Student: The target is a DUF4367 domain-containing protein from Nocardia, or possibly one domain of it.

Target sequence: MTDIDEAEITTELVLATGEAAAVAYPDWTHAVSTRVQTSRGVSTTIVVAYRGEEGSVVSLFDHRDISHRVRRNSNKLFIAQGEEWAGMKCTVARSGKFRIEYSYDSDEAIRWTNQVFSGLTPEETVEILRPQEM

Starting binder: QLPAPSEEEVRNMDPSIPTEFVDLLMDIDPAVAPTQDAAARLAAEVLERAFARPTGARRVRVRYALRPDGTLPVFLESRREIAYVRLPLPDD

Computed backbone of the complex, before any changes:
């Protein structure tokens, strides 16, 4: 994977993350999408939307195209980077600024995903993922 | 437009137990599970382990029904907790 291909994948992930946040808050200020490897060949994805201090885990049941774009592009990053990280966290500000962080510690990464795997309440997940600055 | 669970799975459901849907986006690599049925079985196994963890030492058995659109409603055998799993789309 070339740097140009990864930049394109990152751009698409950032755009899809913002579109997903808009499902919950049309006036979102920040959005976070994550991908966590839960076992060999199995991953989970969530998106959390923020509007100022408010935060919500986004329901994408009825938004298959948006969820597919998030999942597809985060999977492309995973493959491009050698299939080594346990979790990826993509933070997006409404301005277009973004940050992508990775974890290679499964115990840390599992806290970034769905309550079924993390054991955290949605409110705890919102706080764990809340962007600190941007 | 939910696909029906098997007749055995329906018999194990208690319709008086409230259904709680958890939006879970799960992707399964086709190299590990090359058919939707294999992916559904693997998803069910993964969910059984995950649901056991949040509920402590309690054993949880998971049943599923694969919908034509590739989504997988997942049912706990006790029928107290229902998960809705979205399986990956076919290979692109």
């Amino acid at each position: 994977m070339t740097d140009i291909d990864e930049a394109e994948i990152t751009t698409e992930l950032v755009l899809a993350t913002g579109e997903a946040a808009a499902v919950a808050y049309p006036d979102w200020t920040h959005a976070v999408s994550t991908r966590v490897q839960t076992s060999r060949g199995v991953s989970t994805t969530i998106v959390v939307a923020y509007r100022g201090e408010e935060g919500s885990v986004v329901s994408l049941f009825d938004h298959r195209d948006i969820s597919h774009r998030v999942r597809r592009n985060s999977n492309k990053l995973f493959i491009a980077q050698g299939e080594e990280w346990a979790g990826m966290k993509c933070t997006v500000a409404r301005s277009g600024k973004f940050r992508i962080e990775y974890s290679y510690d499964s115990d840390e990464a599992i806290r970034w995903t769905n309550q079924v795997f993390s054991g955290l309440t949605p409110e705890e997940t919102v706080e764990i993922l809340r962007p600190q600055e941007m | 437009q939910l696909p029906a669970p098997s007749e055995e799975e329906v018999r194990n459901m208690d319709p008086s137990i409230p259904t709680e849907f958890v939006d879970l986006l799960m992707d399964i690599d086709p190299a590990v599970a090359p058919t939707q049925d294999a992916a559904a079985r693997l998803a069910a196994e993964v969910l059984e382990r995950a649901f056991a963890r949040p509920t402590g030492a309690r054993r949880v058995r998971v049943r599923y029904a694969l919908r034509p659109d590739g989504t997988l409603p997942v049912f706990l055998e006790s029928r107290r907790e229902i998960a809705y799993v979205r399986l990956p789309l076919p290979d692109d």

Tutor: Every structure and binding effect here is predicted by computation, not measured in a laboratory.

Student: Does editing the binder with F21Y and D92K favour binding or disfavour it?

Tutor: Neither, the predictions suggest. Position 21, in the first strand, has no lasting target contact with either ring. At the binder's tail, D92 only grazes target R72, and lysine finds no partner.

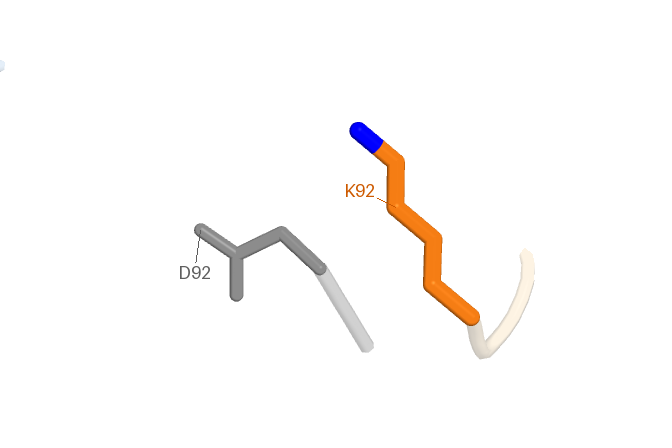
D92K, with no target residue near enough to draw; close-ups show old side chains in gray, new ones in orange and target residues in blue. Dashes in these pictures mark polar contacts in a single prediction; the discussion ignores those that don't recur across predictions.

Student: Do Y84T and L89G reduce the binder's affinity?

Tutor: No, predicted affinity seems steady. Y84, in the fourth strand, rests against target F61, and loop residue L89 against target H68. The smaller replacements lose both contacts, so these appear dispensable.

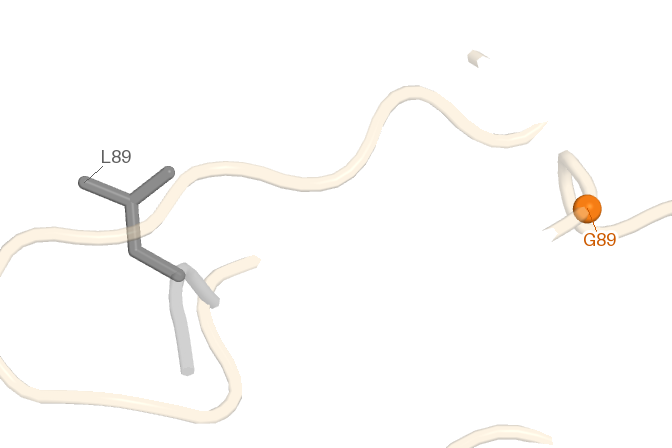
L89G, with no target residue near enough to draw.

Student: Is L25N with L89I something I'd regret ordering, binding-wise?

Tutor: Not really; predicted binding is about unchanged. L25, in the first strand, pairs its backbone with target T45 and lies against T45, L60, S67 and R71. Asparagine loses the pairing and touches only T45 and R71, while I89 still meets target H68. This partly polar site seems not to require leucine.

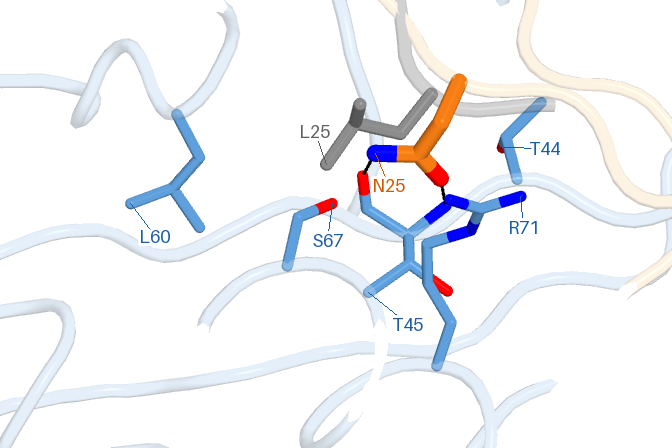
L25N with target T44, T45, L60, S67 and R71.

Student: Does the Y84I, L89N mutant still hold onto the target as well as before?

Tutor: Yes, about as well in the model. Isoleucine takes over tyrosine's contact with target F61, while N89 leaves target H68 and just brushes R64. Again, both positions look tolerant.

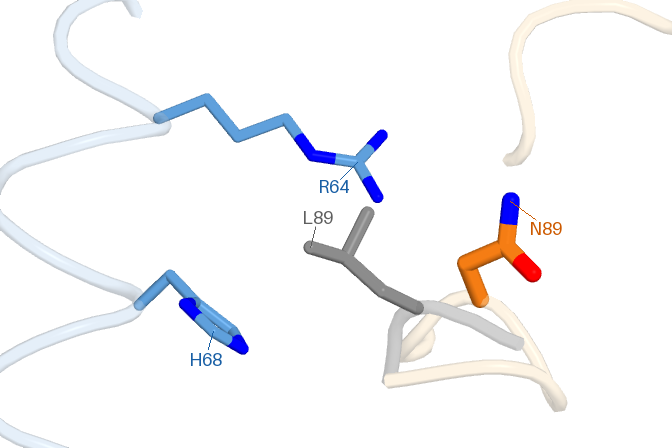
L89N with target R64 and H68.

Student: Suppose D23M and R53N were present. Would this become a poorer binder?

Tutor: No, it is predicted to be about as good. D23, in the first strand, hydrogen-bonds to target S59, to the backbone of L60 and F61, and through its own backbone to N114. Methionine keeps only the packing against target F61, which may compensate. Position 53, in the second helix, has no regular partner either way.

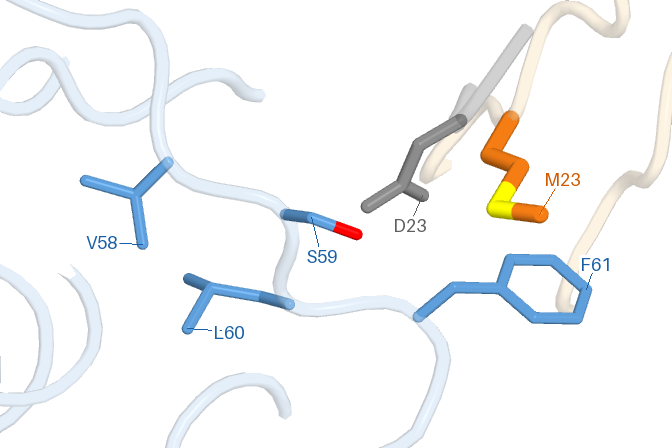
D23M with target V58, S59, L60 and F61.

Student: Do F21I and V32Y favour binding or disfavour it?

Tutor: Neither, going by the model. Position 21 still has no stable contact. At loop position 32, valine skims target R40 and G41 and the larger tyrosine settles against them, without evident benefit. The best design so far is still the starting one.

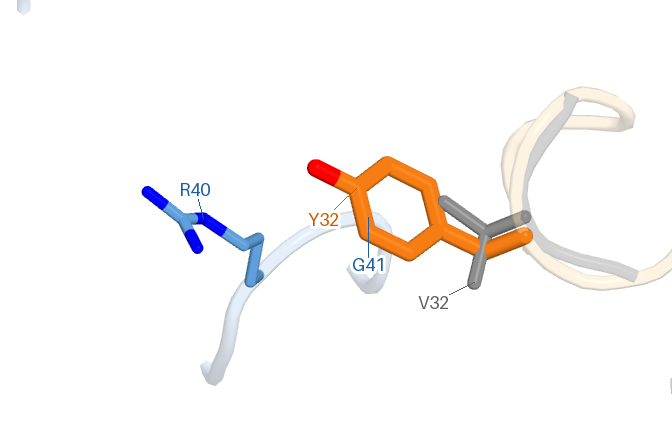
V32Y with target R40 and G41.

Student: Do D27Y and D29A reduce affinity?

Tutor: Yes, predicted affinity falls sharply. D27, in the first strand, forms a salt bridge with target R71 and pairs its backbone with S43. D29, in the following loop, pairs with target G41. The mutant has no reliable modelled placement, so its contacts are unknown. Losing negative charge beside an arginine could contribute.

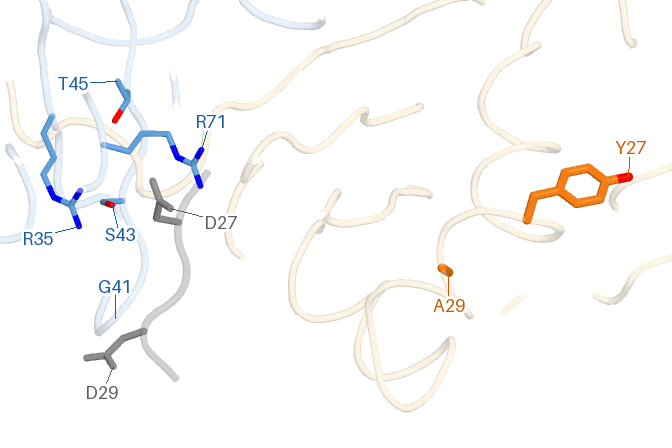
D27Y and D29A, laid onto the earlier pose, with target R35, G41, S43, T45 and R71.

Student: Would I regret ordering D27E with D29F?

Tutor: Probably; predicted binding gets much worse, again without a trustworthy pose. Glutamate retains the charge at 27, so that alone is not enough. Its extra length may fit poorly, or D29 may be needed to shape the loop beside target G41. Both mutants replace both aspartates, so their roles can't be separated.

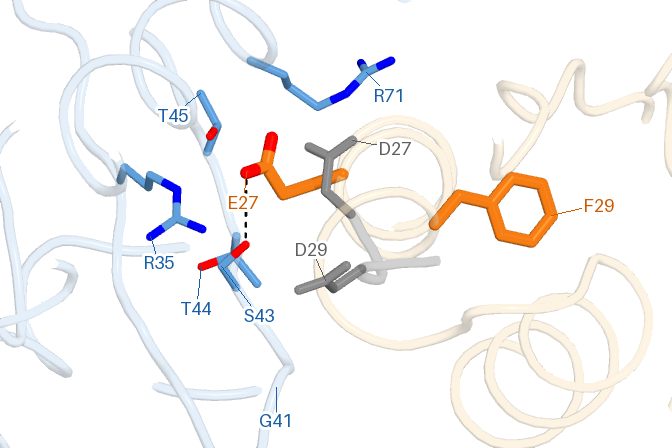
D27E and D29F with target R35, G41, S43, T44, T45 and R71.

Student: Does the L24F, I28E mutant hold on as well as before?

Tutor: No, it is predicted to hold far less well, and its placement is uncertain. In the first strand, L24 nestles against target T44, N114 and F117, and I28 against target V42. A ring might crowd the first site, and a charge might suit the greasy second one badly.

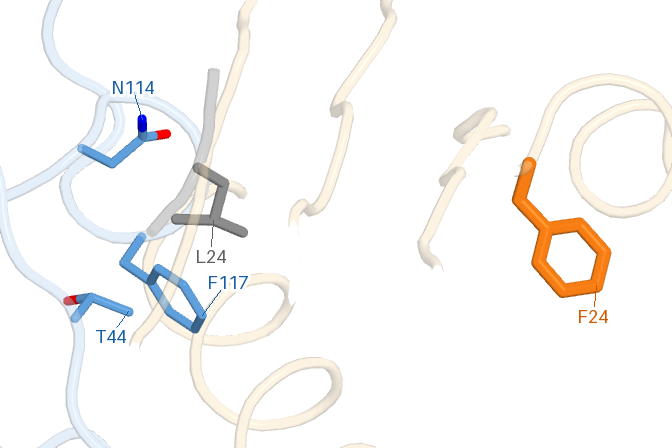
L24F, laid onto the earlier pose, with target T44, N114 and F117.

Student: Suppose E20I and R61S were present. Would the binder be poorer?

Tutor: No, it is predicted to be far better, and this becomes the best design so far. Neither position, in the first and second strands, has a steady target contact before or after. Elsewhere, binder M26 gains a backbone hydrogen bond to target R71 and binder L47 meets target F117, while binder D69 and R86 lose target R64. The effect may be indirect; the contacts don't settle it.

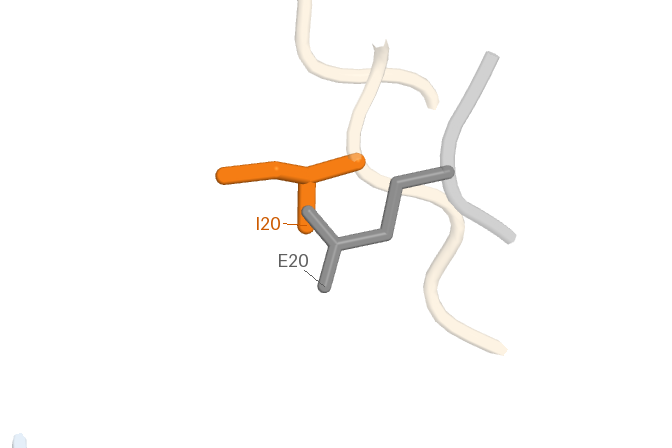
E20I, with no target residue near enough to draw.

Student: Does adding L25E and R79E favour binding or disfavour it?

Tutor: It favours predicted binding, and both edits carry forward. E25 keeps leucine's backbone pairing with target T45, and adds salt bridges to R64 and R71 and a hydrogen bond to S67, all on a target helix. An acid plausibly suits those arginines better than leucine or neutral asparagine does. Loop position 79 has no steady contact either way, but its edit also makes the binder more negative and may contribute.

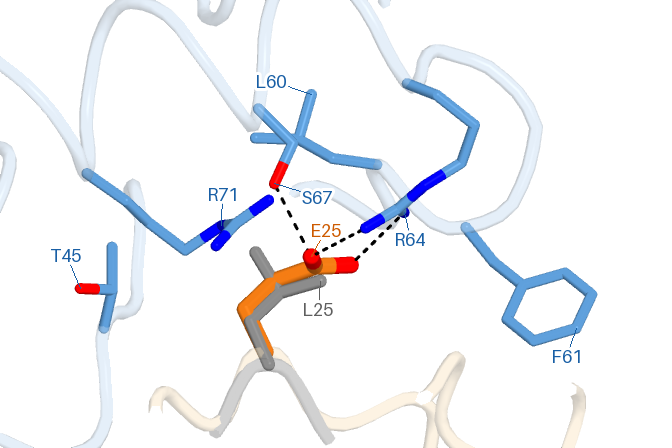
L25E with target T45, L60, F61, R64, S67 and R71.

Student: Do D23S and R86A reduce affinity?

Tutor: Yes, computed affinity drops a great deal against the best design so far. S23 still touches target F61 and keeps the backbone bond to N114, but loses S59. In the fourth strand, R86 lies against target F61, whereas alanine only grazes target R71. Since D23M also lost the S59 bond at little cost, uncovering F61 may matter more, though that mutant had a different background.

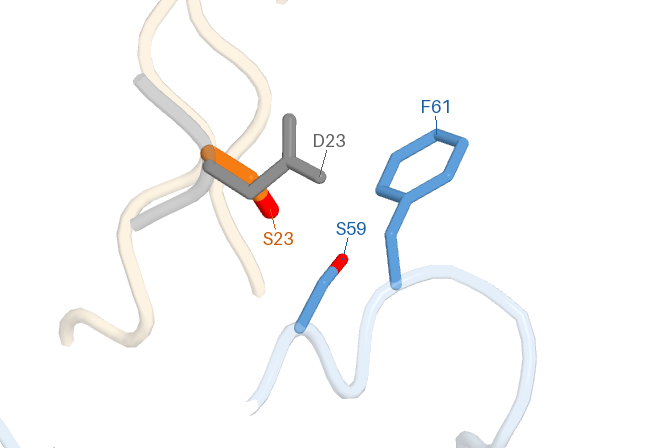
D23S with target S59 and F61.

Student: Is I28N with L47W an order I'd regret?

Tutor: Probably; predicted binding is much worse, with no dependable pose. I28 now only lightly touches target G41 and V42, while L47, in the second helix, sits against target V116 and F117. Tryptophan may be too bulky there. Both polar replacements of I28 come in much poorer mutants, but neither comes alone.

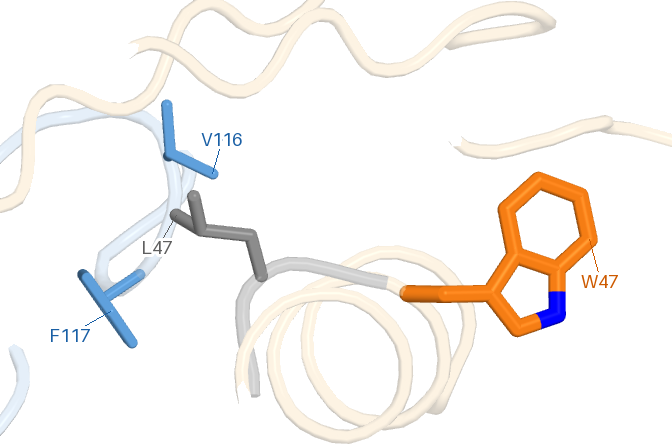
L47W, laid onto the earlier pose, with target V116 and F117.

Student: Does the V46Y, F51A mutant still hold on as well?

Tutor: No, far less well by prediction, and the model can't place it with confidence. On that same helix, V46 fits against target V42 and F117, and F51 brushes target V116. Tyrosine could overfill the space, or alanine could leave a cavity that loosens the binder's fold.

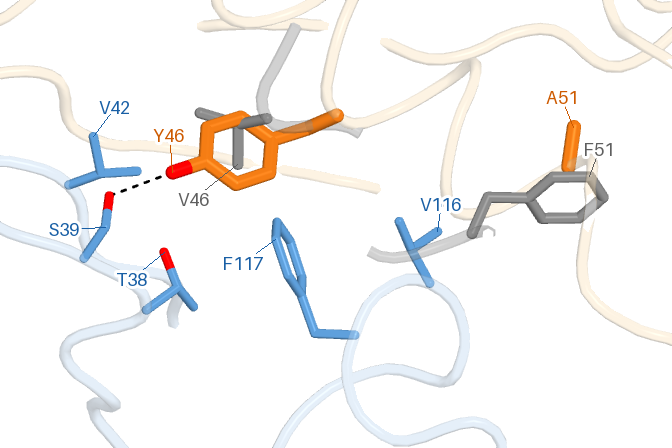
V46Y and F51A with target T38, S39, V42, V116 and F117.

Student: Suppose P54A and E81G were present. Would binding be poorer?

Tutor: No, it is predicted to be better, making this the best design so far. P54, in the second helix, rests on target G119; alanine only skims target Q115, V116, F117 and G119. Position 81, in the fourth strand, has no steady contact before or after. Binder F51 gains firmer contact with target V116, and binder V22 shifts from target Q115 and V116 to N114. Removing proline may let the helix settle, but the contacts give no clear cause.

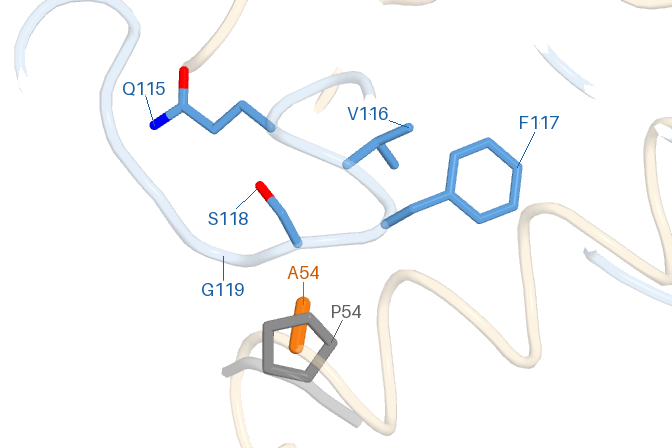
P54A with target Q115, V116, F117, S118 and G119.

Student: Do M26F and L42Y favour binding or disfavour it?

Tutor: Neither, it seems from the predictions, so they aren't kept. In the first strand, F26 covers target V42, T44 and F117 just as methionine does. In the second helix, Y42 keeps leucine's contact with target V42 and adds a hydrogen bond to the backbone of R40. Binder I28 and V46 lose touch with target V42, perhaps offsetting that gain.

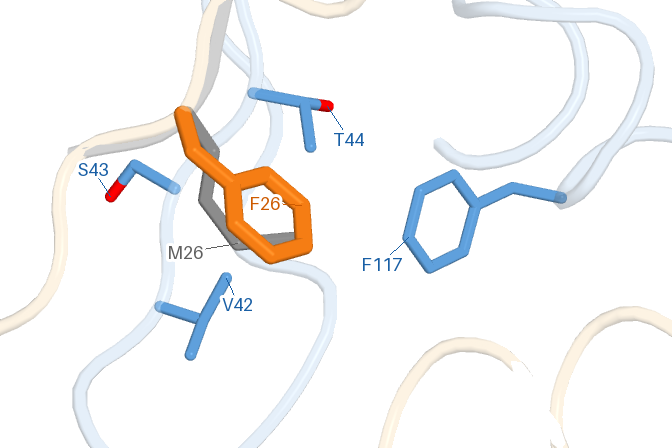
M26F with target V42, S43, T44 and F117.

Student: Do I20V and R49Y reduce affinity?

Tutor: No, predicted affinity seems steady, and the best design so far stays. I20 by now leans on target Q115, which the shorter valine scarcely reaches, though binder V22 picks up that contact. In the second helix, tyrosine loses R49's faint contact with target S39.

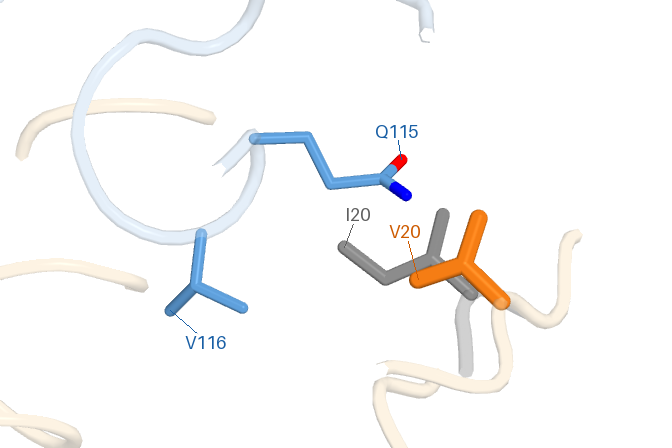
I20V with target Q115 and V116.

Student: Which design is best overall?

Tutor: The one carrying E20I, L25E, P54A, R61S, R79E and E81G. It is predicted to bind far better than the start, with a confidently modelled interface.

Final binder: QLPAPSEEEVRNMDPSIPTIFVDLEMDIDPAVAPTQDAAARLAAEVLERAFARATGARRVSVRYALRPDGTLPVFLESERGIAYVRLPLPDD

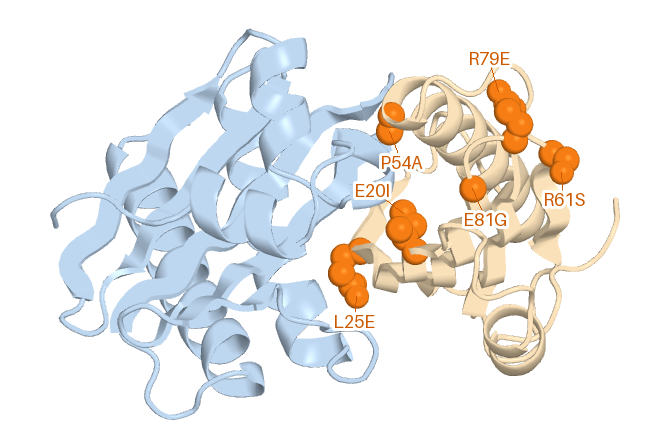
The final complex, with the target pale blue, the binder pale orange and side chains that differ from the start as orange spheres.

Student: So what does this target want from a binder?

Tutor: The predictions favour a strand running along the target's own, with binder positions 25, 27 and 29 pairing backbones with target T45, S43 and G41. Acidic side chains suit the nearby arginines: E25 reaches target R64 and R71, and D27 reaches target R35 and R71.

They also favour hydrophobic cover for target V42, T44, V116 and F117, supplied by binder L24, M26 and I28 on the strand and L42, V46, L47, A50 and F51 on the helix. Target F61 seems best kept covered, as it is by binder D23 and R86. Binder positions 21, 84 and 89 look forgiving, and 26 and 42 accept aromatic rings.

The predictions argue against replacing D27 and D29 together, shrinking 23 and 86 together, or combining bulkier residues at 24, 46 or 47 with the loss of a hydrophobic side chain at 28 or 51. All the edits come in pairs, so what any single one contributes remains an inference.